Designing a nanobody against a flavodoxin family protein

How does a binder hold a surface that mixes charges, polar amides and a few greasy side chains? The site on this flavodoxin family protein from Macrococcus brunensis poses that problem across its helices and loops. Charged and polar groups need partners to replace the water they lose, while nonpolar ones need a close fit. All structures and binding effects described here are inferred by computation, not observed.

The target sequence is: MSTLVILAHPNMKESIVNHLWKRELEQENIYVHDLYETYPDEKLDVMHEQKLIEQHDTIVFQFPFYWYSSPPLLKKWLDEVLEEGWAHGSRFSLEGKKIALAISIGDKQYNYEKTGKVTFSLDELISPYIATAIYIKAHYAGYHAMFNVASATENQITADAKELAAFIKSL

The starting nanobody is: QVQLVESGGGLVQAGGSLRLSCAASGITVSTADMAWYRQDPGKQRALVARILRDGSITYDDSVKGRFTISRDNAKNTVHLQMNSLKPEDTAVYYCNAKDPDVAKMYWGQGTQVTVSS

In silico complex, binder last:
């Protein structure tokens, strides 16, 4: 029943949503592992990251939706930490663990419909993360997303952060 | 097991000073990320000051220049020196420790700071 949130945001000072999300999660005793803060040179300690994963039942990736994907350090984390022989191939160290996403999105939700400006749903665009979870034999447990964050008030963000915490606790 | 014990709170007049201390056991303050948070009645705990294990320090903008966080490795203690106190600094102050080696965090019981006019 332990959860590790892996946060990847390259500039937390510019993200009120990811900042308030992190604050709410920490109030609820959910540990937030901030990748850009931990690795300012972007050089990951793979063994350390693997050890953290092994000690938690649920992993949540928290990130802003940049160009329909994650910031680069999260992609680097996936590429480097999910090694053959540990995450897949001869060993599946994440087998049976839950993986979920927490995604902040600047644009409005209706743009992420077949008739909207993006023409793809969020569900379709996050499919690489779902495929990753399946491949490493983890259980993809869904996502929490907040749309329209560029126009959101602090009260809206605070309410959303409580919903995020509730989502994580339900996993 | 990990324990964090705050002390140094109390009643002080505006413009005065207090020094909060957080004595840690079961965790080494030099290898942890240590922080002070405050909690107003009915609100979430908010970061006041943080000192990472690499020595990096962060302050909330409202206390910058007035408060100083420091670490005494020999006594396994973290301090918050609070100068030029204002009535709006009145809150319960909590010590927080994050152990990044195991991704666990711990809270103290809190110490009341009251700043009177």

Numbering runs sequentially along each chain, without an antibody scheme. Initially, the binder's framework residues Gln44, Arg45 and Trp107 hydrogen-bond to target Glu24, Gln27 and Asn29, respectively, while CDR2 and CDR3 supply salt bridges and packing. Each mutant is made from, and compared with, the best design so far, called the incumbent.

1. What happens when A103M and M105Y enlarge two CDR3 side chains? The pair is predicted to destabilize the complex. In the incumbent, Ala103 rests against target Tyr31 and Leu52, and Met105 against target Glu26, Asn29, Ile30 and Tyr31. The mutant cannot be placed with confidence. Crowding is a plausible cause, though either edit could be responsible.

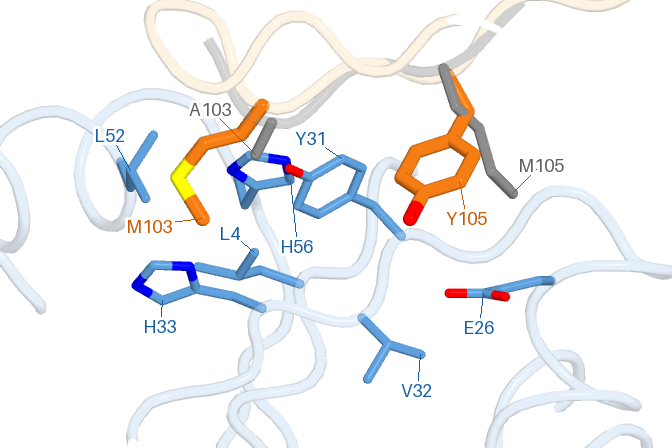
A103M and M105Y are overlaid on the earlier pose near target Glu26, Tyr31 and Leu52, with old side chains gray, new ones orange and target residues blue. The close-ups each come from a single predicted structure, whose polar contacts are dashed; only those that persist from model to model count as bonds in the text.

2. How does CDR3 respond to D101H with V102A? The mutant is less likely to bind, by the model. Binder Asp101 and Val102 only graze target Leu52 and Gln55, along with His48 and His56, respectively. Removing a charge and trimming a nonpolar side chain leaves no reliable pose, which such faint contacts do little to explain.

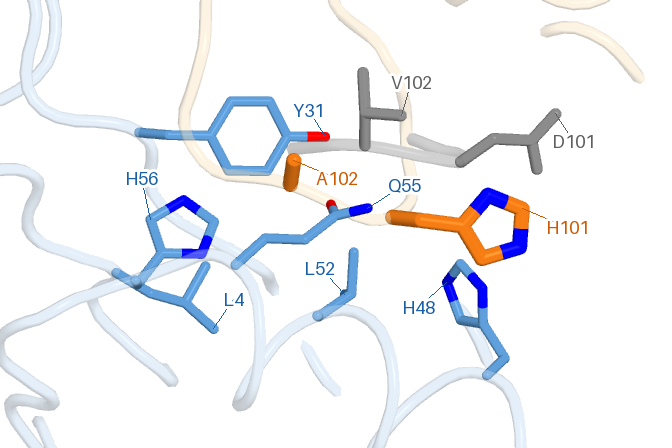
D101H and V102A are overlaid on the earlier pose beside target His48, Leu52, Gln55 and His56.

3. What follows from replacing two CDR3 lysines through K98H and K104G? The change is computed to be unfavorable. Binder Lys98 forms a salt bridge with target Glu26 and leans on Tyr31, although it also lies near the like-charged Lys22. Binder Lys104 just brushes that tyrosine. The mutant's position is uncertain, perhaps because a shorter, mostly neutral histidine cannot keep the bridge, or because glycine loosens the loop.

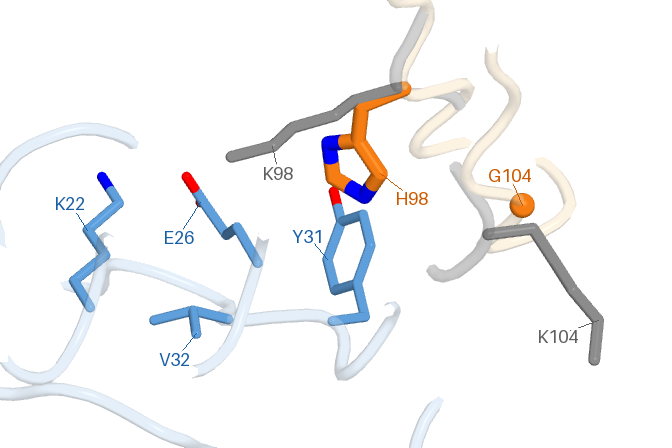
K98H and K104G are overlaid on the earlier pose near target Lys22, Glu26 and Tyr31.

4. Does V102T, which swaps a CDR3 methyl for a hydroxyl, make a difference? It is predicted to destabilize the complex. Binder Val102 sits at the fringe of target Leu52, Gln55 and His56, and with threonine no dependable pose emerges. The two side chains have similar shapes, so the added polarity may be the problem.

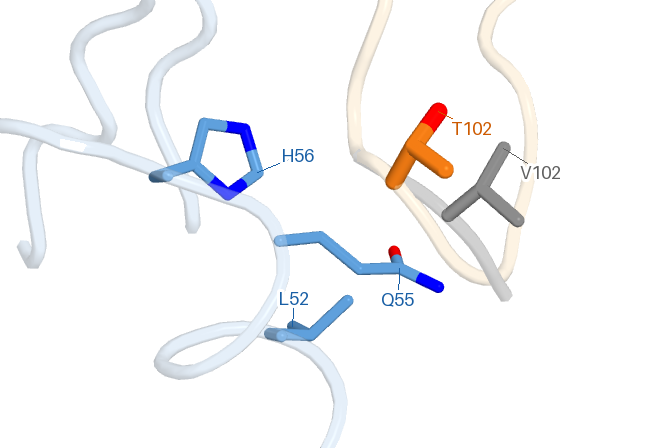
V102T is overlaid on the earlier pose next to target Leu52, Gln55 and His56.

5. What does R50F do in CDR2? By the model, it makes the nanobody less likely to bind. Binder Arg50 pairs with target Glu37 while lying close to the positive Lys22. Phenylalanine removes both the attraction and the repulsion, and the mutant has no trustworthy placement. The salt bridge is probably worth more than the repulsion costs.

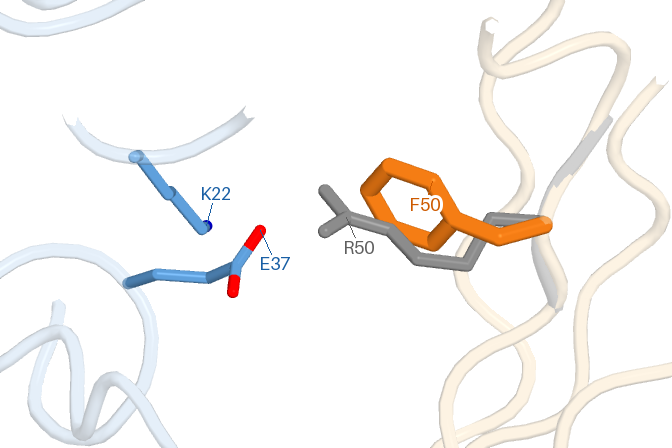
R50F is overlaid on the earlier pose with target Lys22 and Glu37.

6. How do P100F and M105L fare together in CDR3? They are computed to be favorable, and this mutant becomes the incumbent. Binder Pro100 hardly reached the target, whereas Phe100 lies against its His33, Thr38 and His48. Leu105 keeps methionine's neighbors, target Glu26, Asn29, Ile30 and Tyr31, and binder Lys98 gains a hydrogen bond to the backbone of target Val32. This comparison alone cannot divide the credit.

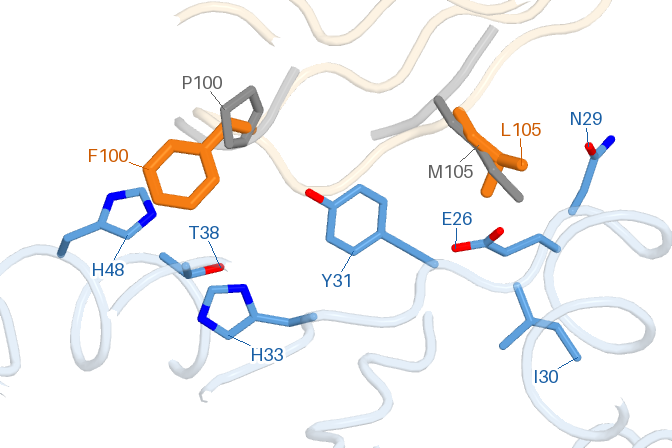
M105L and P100F appear with target Glu26, Ile30, Tyr31, His33, Thr38 and His48.

7. What if F100P restores the proline while Leu105 stays? The reversal is predicted to stabilize the complex and is carried forward. The ring's packing and the bond to target Val32 disappear, but binder Val102 now meets target Gln55, and the backbone of binder Ala103 hydrogen-bonds to target His56. Proline may shape the loop to suit these contacts. This incumbent differs from the start only by M105L, which isolates that edit as a predicted gain. Leucine, less flexible than methionine, may fill the same patch at a lower cost in ordering.

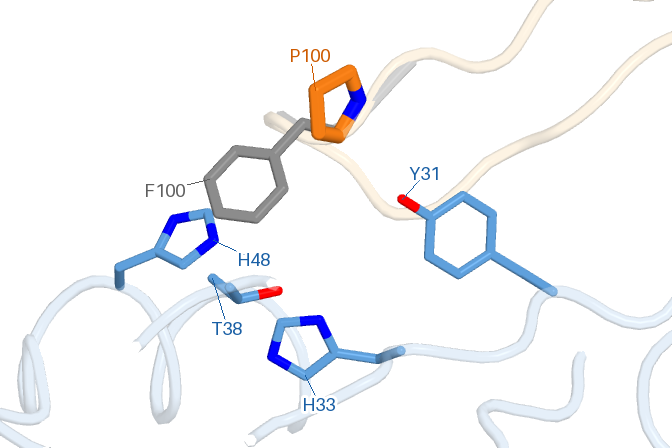
F100P is shown among target Tyr31, His33, Thr38 and His48.

8. What comes of shifting bulk along CDR3 with V102L and A103G? The mutant is far less likely to bind, by the model. In the incumbent, Val102 contacts target Gln55, and Ala103 touches target Tyr31 and Leu52 while its backbone bonds to His56. The mutant finds no convincing pose. Leucine adds volume and glycine removes a methyl and frees the backbone, but their effects cannot be separated here.

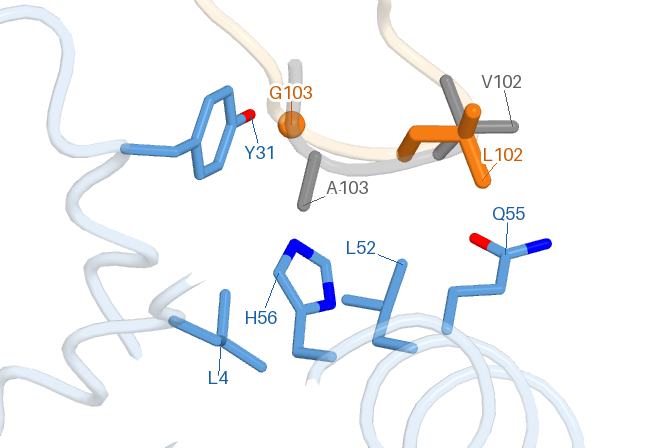
A103G and V102L are overlaid on the earlier pose near target Tyr31, Leu52, Gln55 and His56.

9. And what of V102L paired with D99N, also in CDR3? This combination is computed to be favorable, so both edits pass into the incumbent. The contacts do not explain why. Binder Asn99, like the aspartate, only skims target Tyr31. Leu102 touches target Gln55 more lightly than valine did, and binder Ala103 loses its contact with target Leu52 and its bond to His56. Shedding a negative charge near an acidic surface might help, but neither edit is isolated.

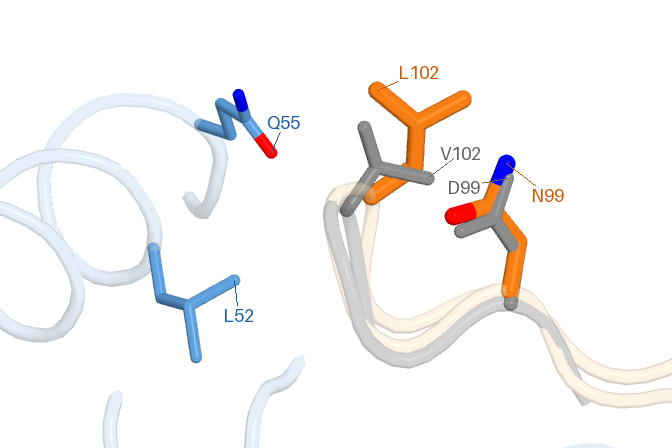
V102L and D99N are shown with target Leu52 and Gln55.

10. What does A103G do on its own in CDR3? It is predicted to destabilize the complex greatly. Binder Ala103 sets its methyl against target Tyr31, while Gly103 gives up that packing and makes a backbone hydrogen bond to target His56. The bond evidently fails to repay the lost methyl or the added flexibility. This suggests that glycine also contributed to the eighth mutant's result.

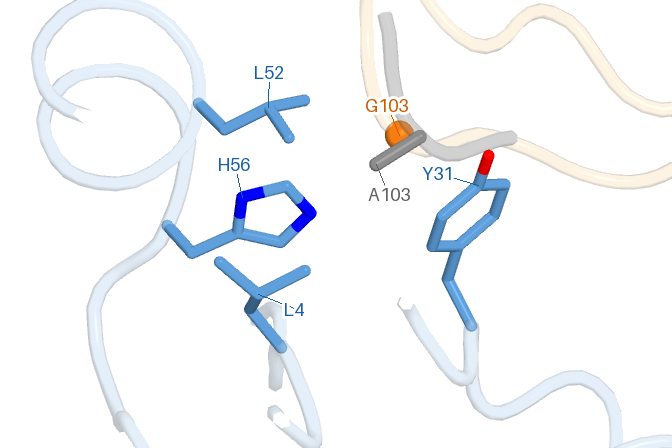
A103G is shown beside target Leu4, Tyr31, Leu52 and His56.

11. Does the picture change when K104I accompanies A103G in CDR3? The pair is computed to be strongly unfavorable. The binder adopts a different pose, in which Gly103 merely skirts target Tyr31 and Val32. Position 104 trades lysine's faint contact with target Tyr31 for isoleucine's faint contact with Glu26. The added nonpolar bulk does not appear to replace alanine's packing.

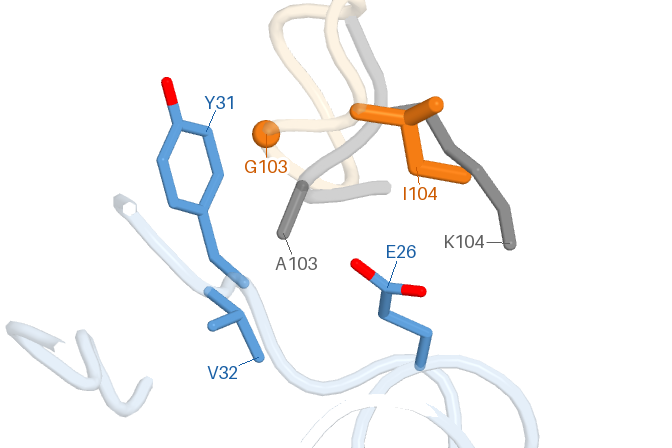
A103G and K104I appear near target Glu26, Tyr31 and Val32, with the old binder laid onto the new pose.

12. How do the CDR3 edits D101E and L102T compare with the incumbent? By the model, they leave the nanobody much less likely to bind. Binder Asp101 and Leu102 lie at the margin of the interface, near target Leu52 and Gln55, yet the mutant cannot be reliably positioned. Threonine repeats the polar substitution of the fourth mutant, although the longer acid at 101 may share the blame.

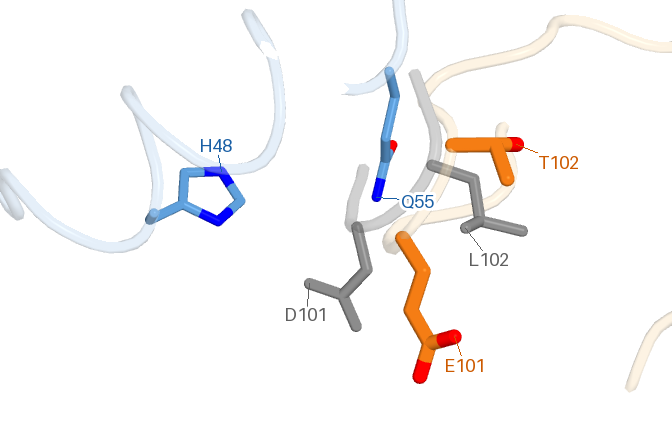
L102T and D101E are overlaid on the earlier pose near target His48 and Gln55.

13. What is the effect of K98H with L102N in CDR3? A large destabilization of the complex is predicted. The edits remove the binder lysine that bridges to target Glu26 and put a polar amide where leucine grazed target Leu52, Gln55 and His56. No credible pose results. Lost charge pairing and lost nonpolar character are both plausible causes.

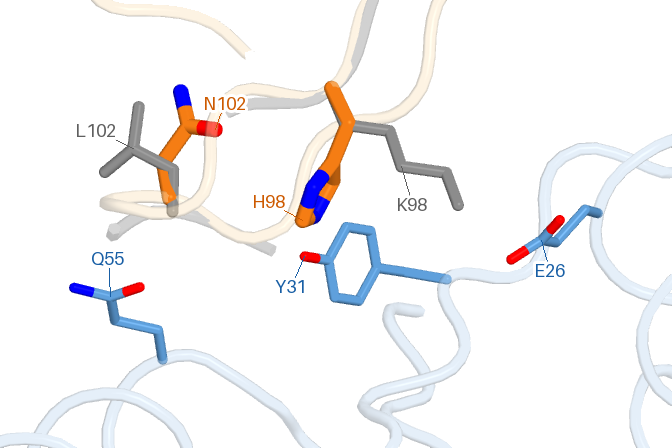
K98H and L102N are overlaid on the earlier pose with target Glu26, Tyr31 and Gln55.

14. What happens with R50P in CDR2 and L105D in CDR3? The outcome is computed to be highly unfavorable. Binder Arg50 supplies the bridge to target Glu37, and Leu105 covers the patch from target Glu26 to Tyr31. The mutant's placement is unresolved. Proline cannot make that bridge, and aspartate would bring a negative charge beside target Glu26, so either could be costly.

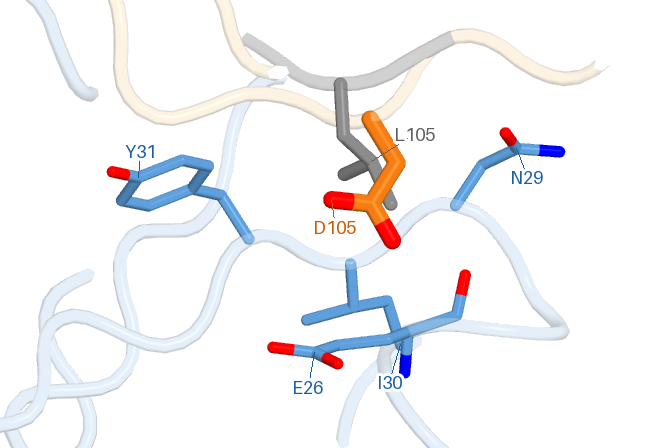
L105D is overlaid on the earlier pose among target Glu26, Asn29, Ile30 and Tyr31.

15. How does the model judge K98Y and N99I, neighbors in CDR3? It finds the mutant far less likely to bind. Binder Lys98 offers a charge to target Glu26 and a carbon chain to Tyr31, which binder Asn99 scarcely reaches. With both replaced, no binding arrangement is well supported. Tyrosine could offer packing but no positive charge, though isoleucine's part remains unknown.

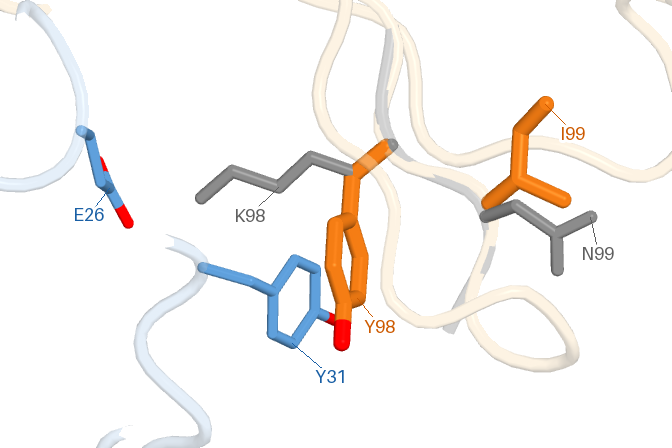
K98Y and N99I are overlaid on the earlier pose near target Glu26 and Tyr31.

The best design overall is the ninth mutant, carrying D99N, V102L and M105L. It is far more likely to bind than the start, by the model, although its predicted interface is only moderately confident.

Its sequence is: QVQLVESGGGLVQAGGSLRLSCAASGITVSTADMAWYRQDPGKQRALVARILRDGSITYDDSVKGRFTISRDNAKNTVHLQMNSLKPEDTAVYYCNAKNPDLAKLYWGQGTQVTVSS

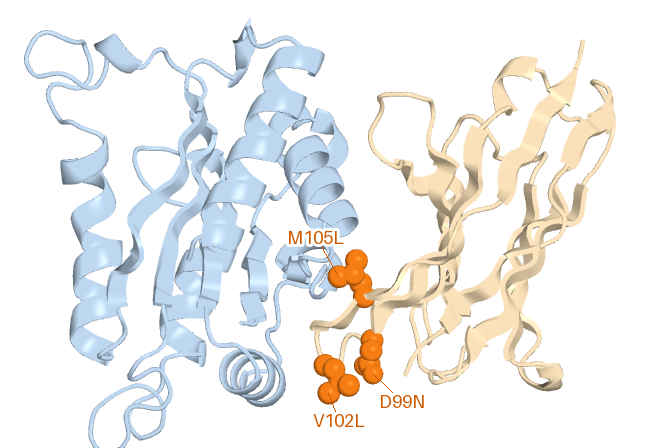
The whole final complex shows the target in pale blue and the binder in pale orange, with side chains that differ from the start as orange spheres.

What does this target want from a binder? The predictions favor positive side chains facing its acids, with binder Arg50 at target Glu37 and Lys98 at Glu26, although position 98 is only ever edited alongside another. Around target Tyr31 they favor modest nonpolar packing from binder Ala103 and Leu105. The unedited framework completes the interface, with Gln44 hydrogen-bonding to target Glu24 and the Leu20 backbone, Arg45 to Gln27, and Trp107 to the Glu26 backbone.

At the binder's periphery, the predictions favor proline over phenylalanine at 100 and a nonpolar residue at 102, with Asn99 and Leu102 supported only as a pair. They argue against glycine at 103, threonine at 102 and giving up either salt bridge, and more tentatively against extra bulk at 103 and 105 or an acid at 105. A new contact alone is no assurance of a predicted gain.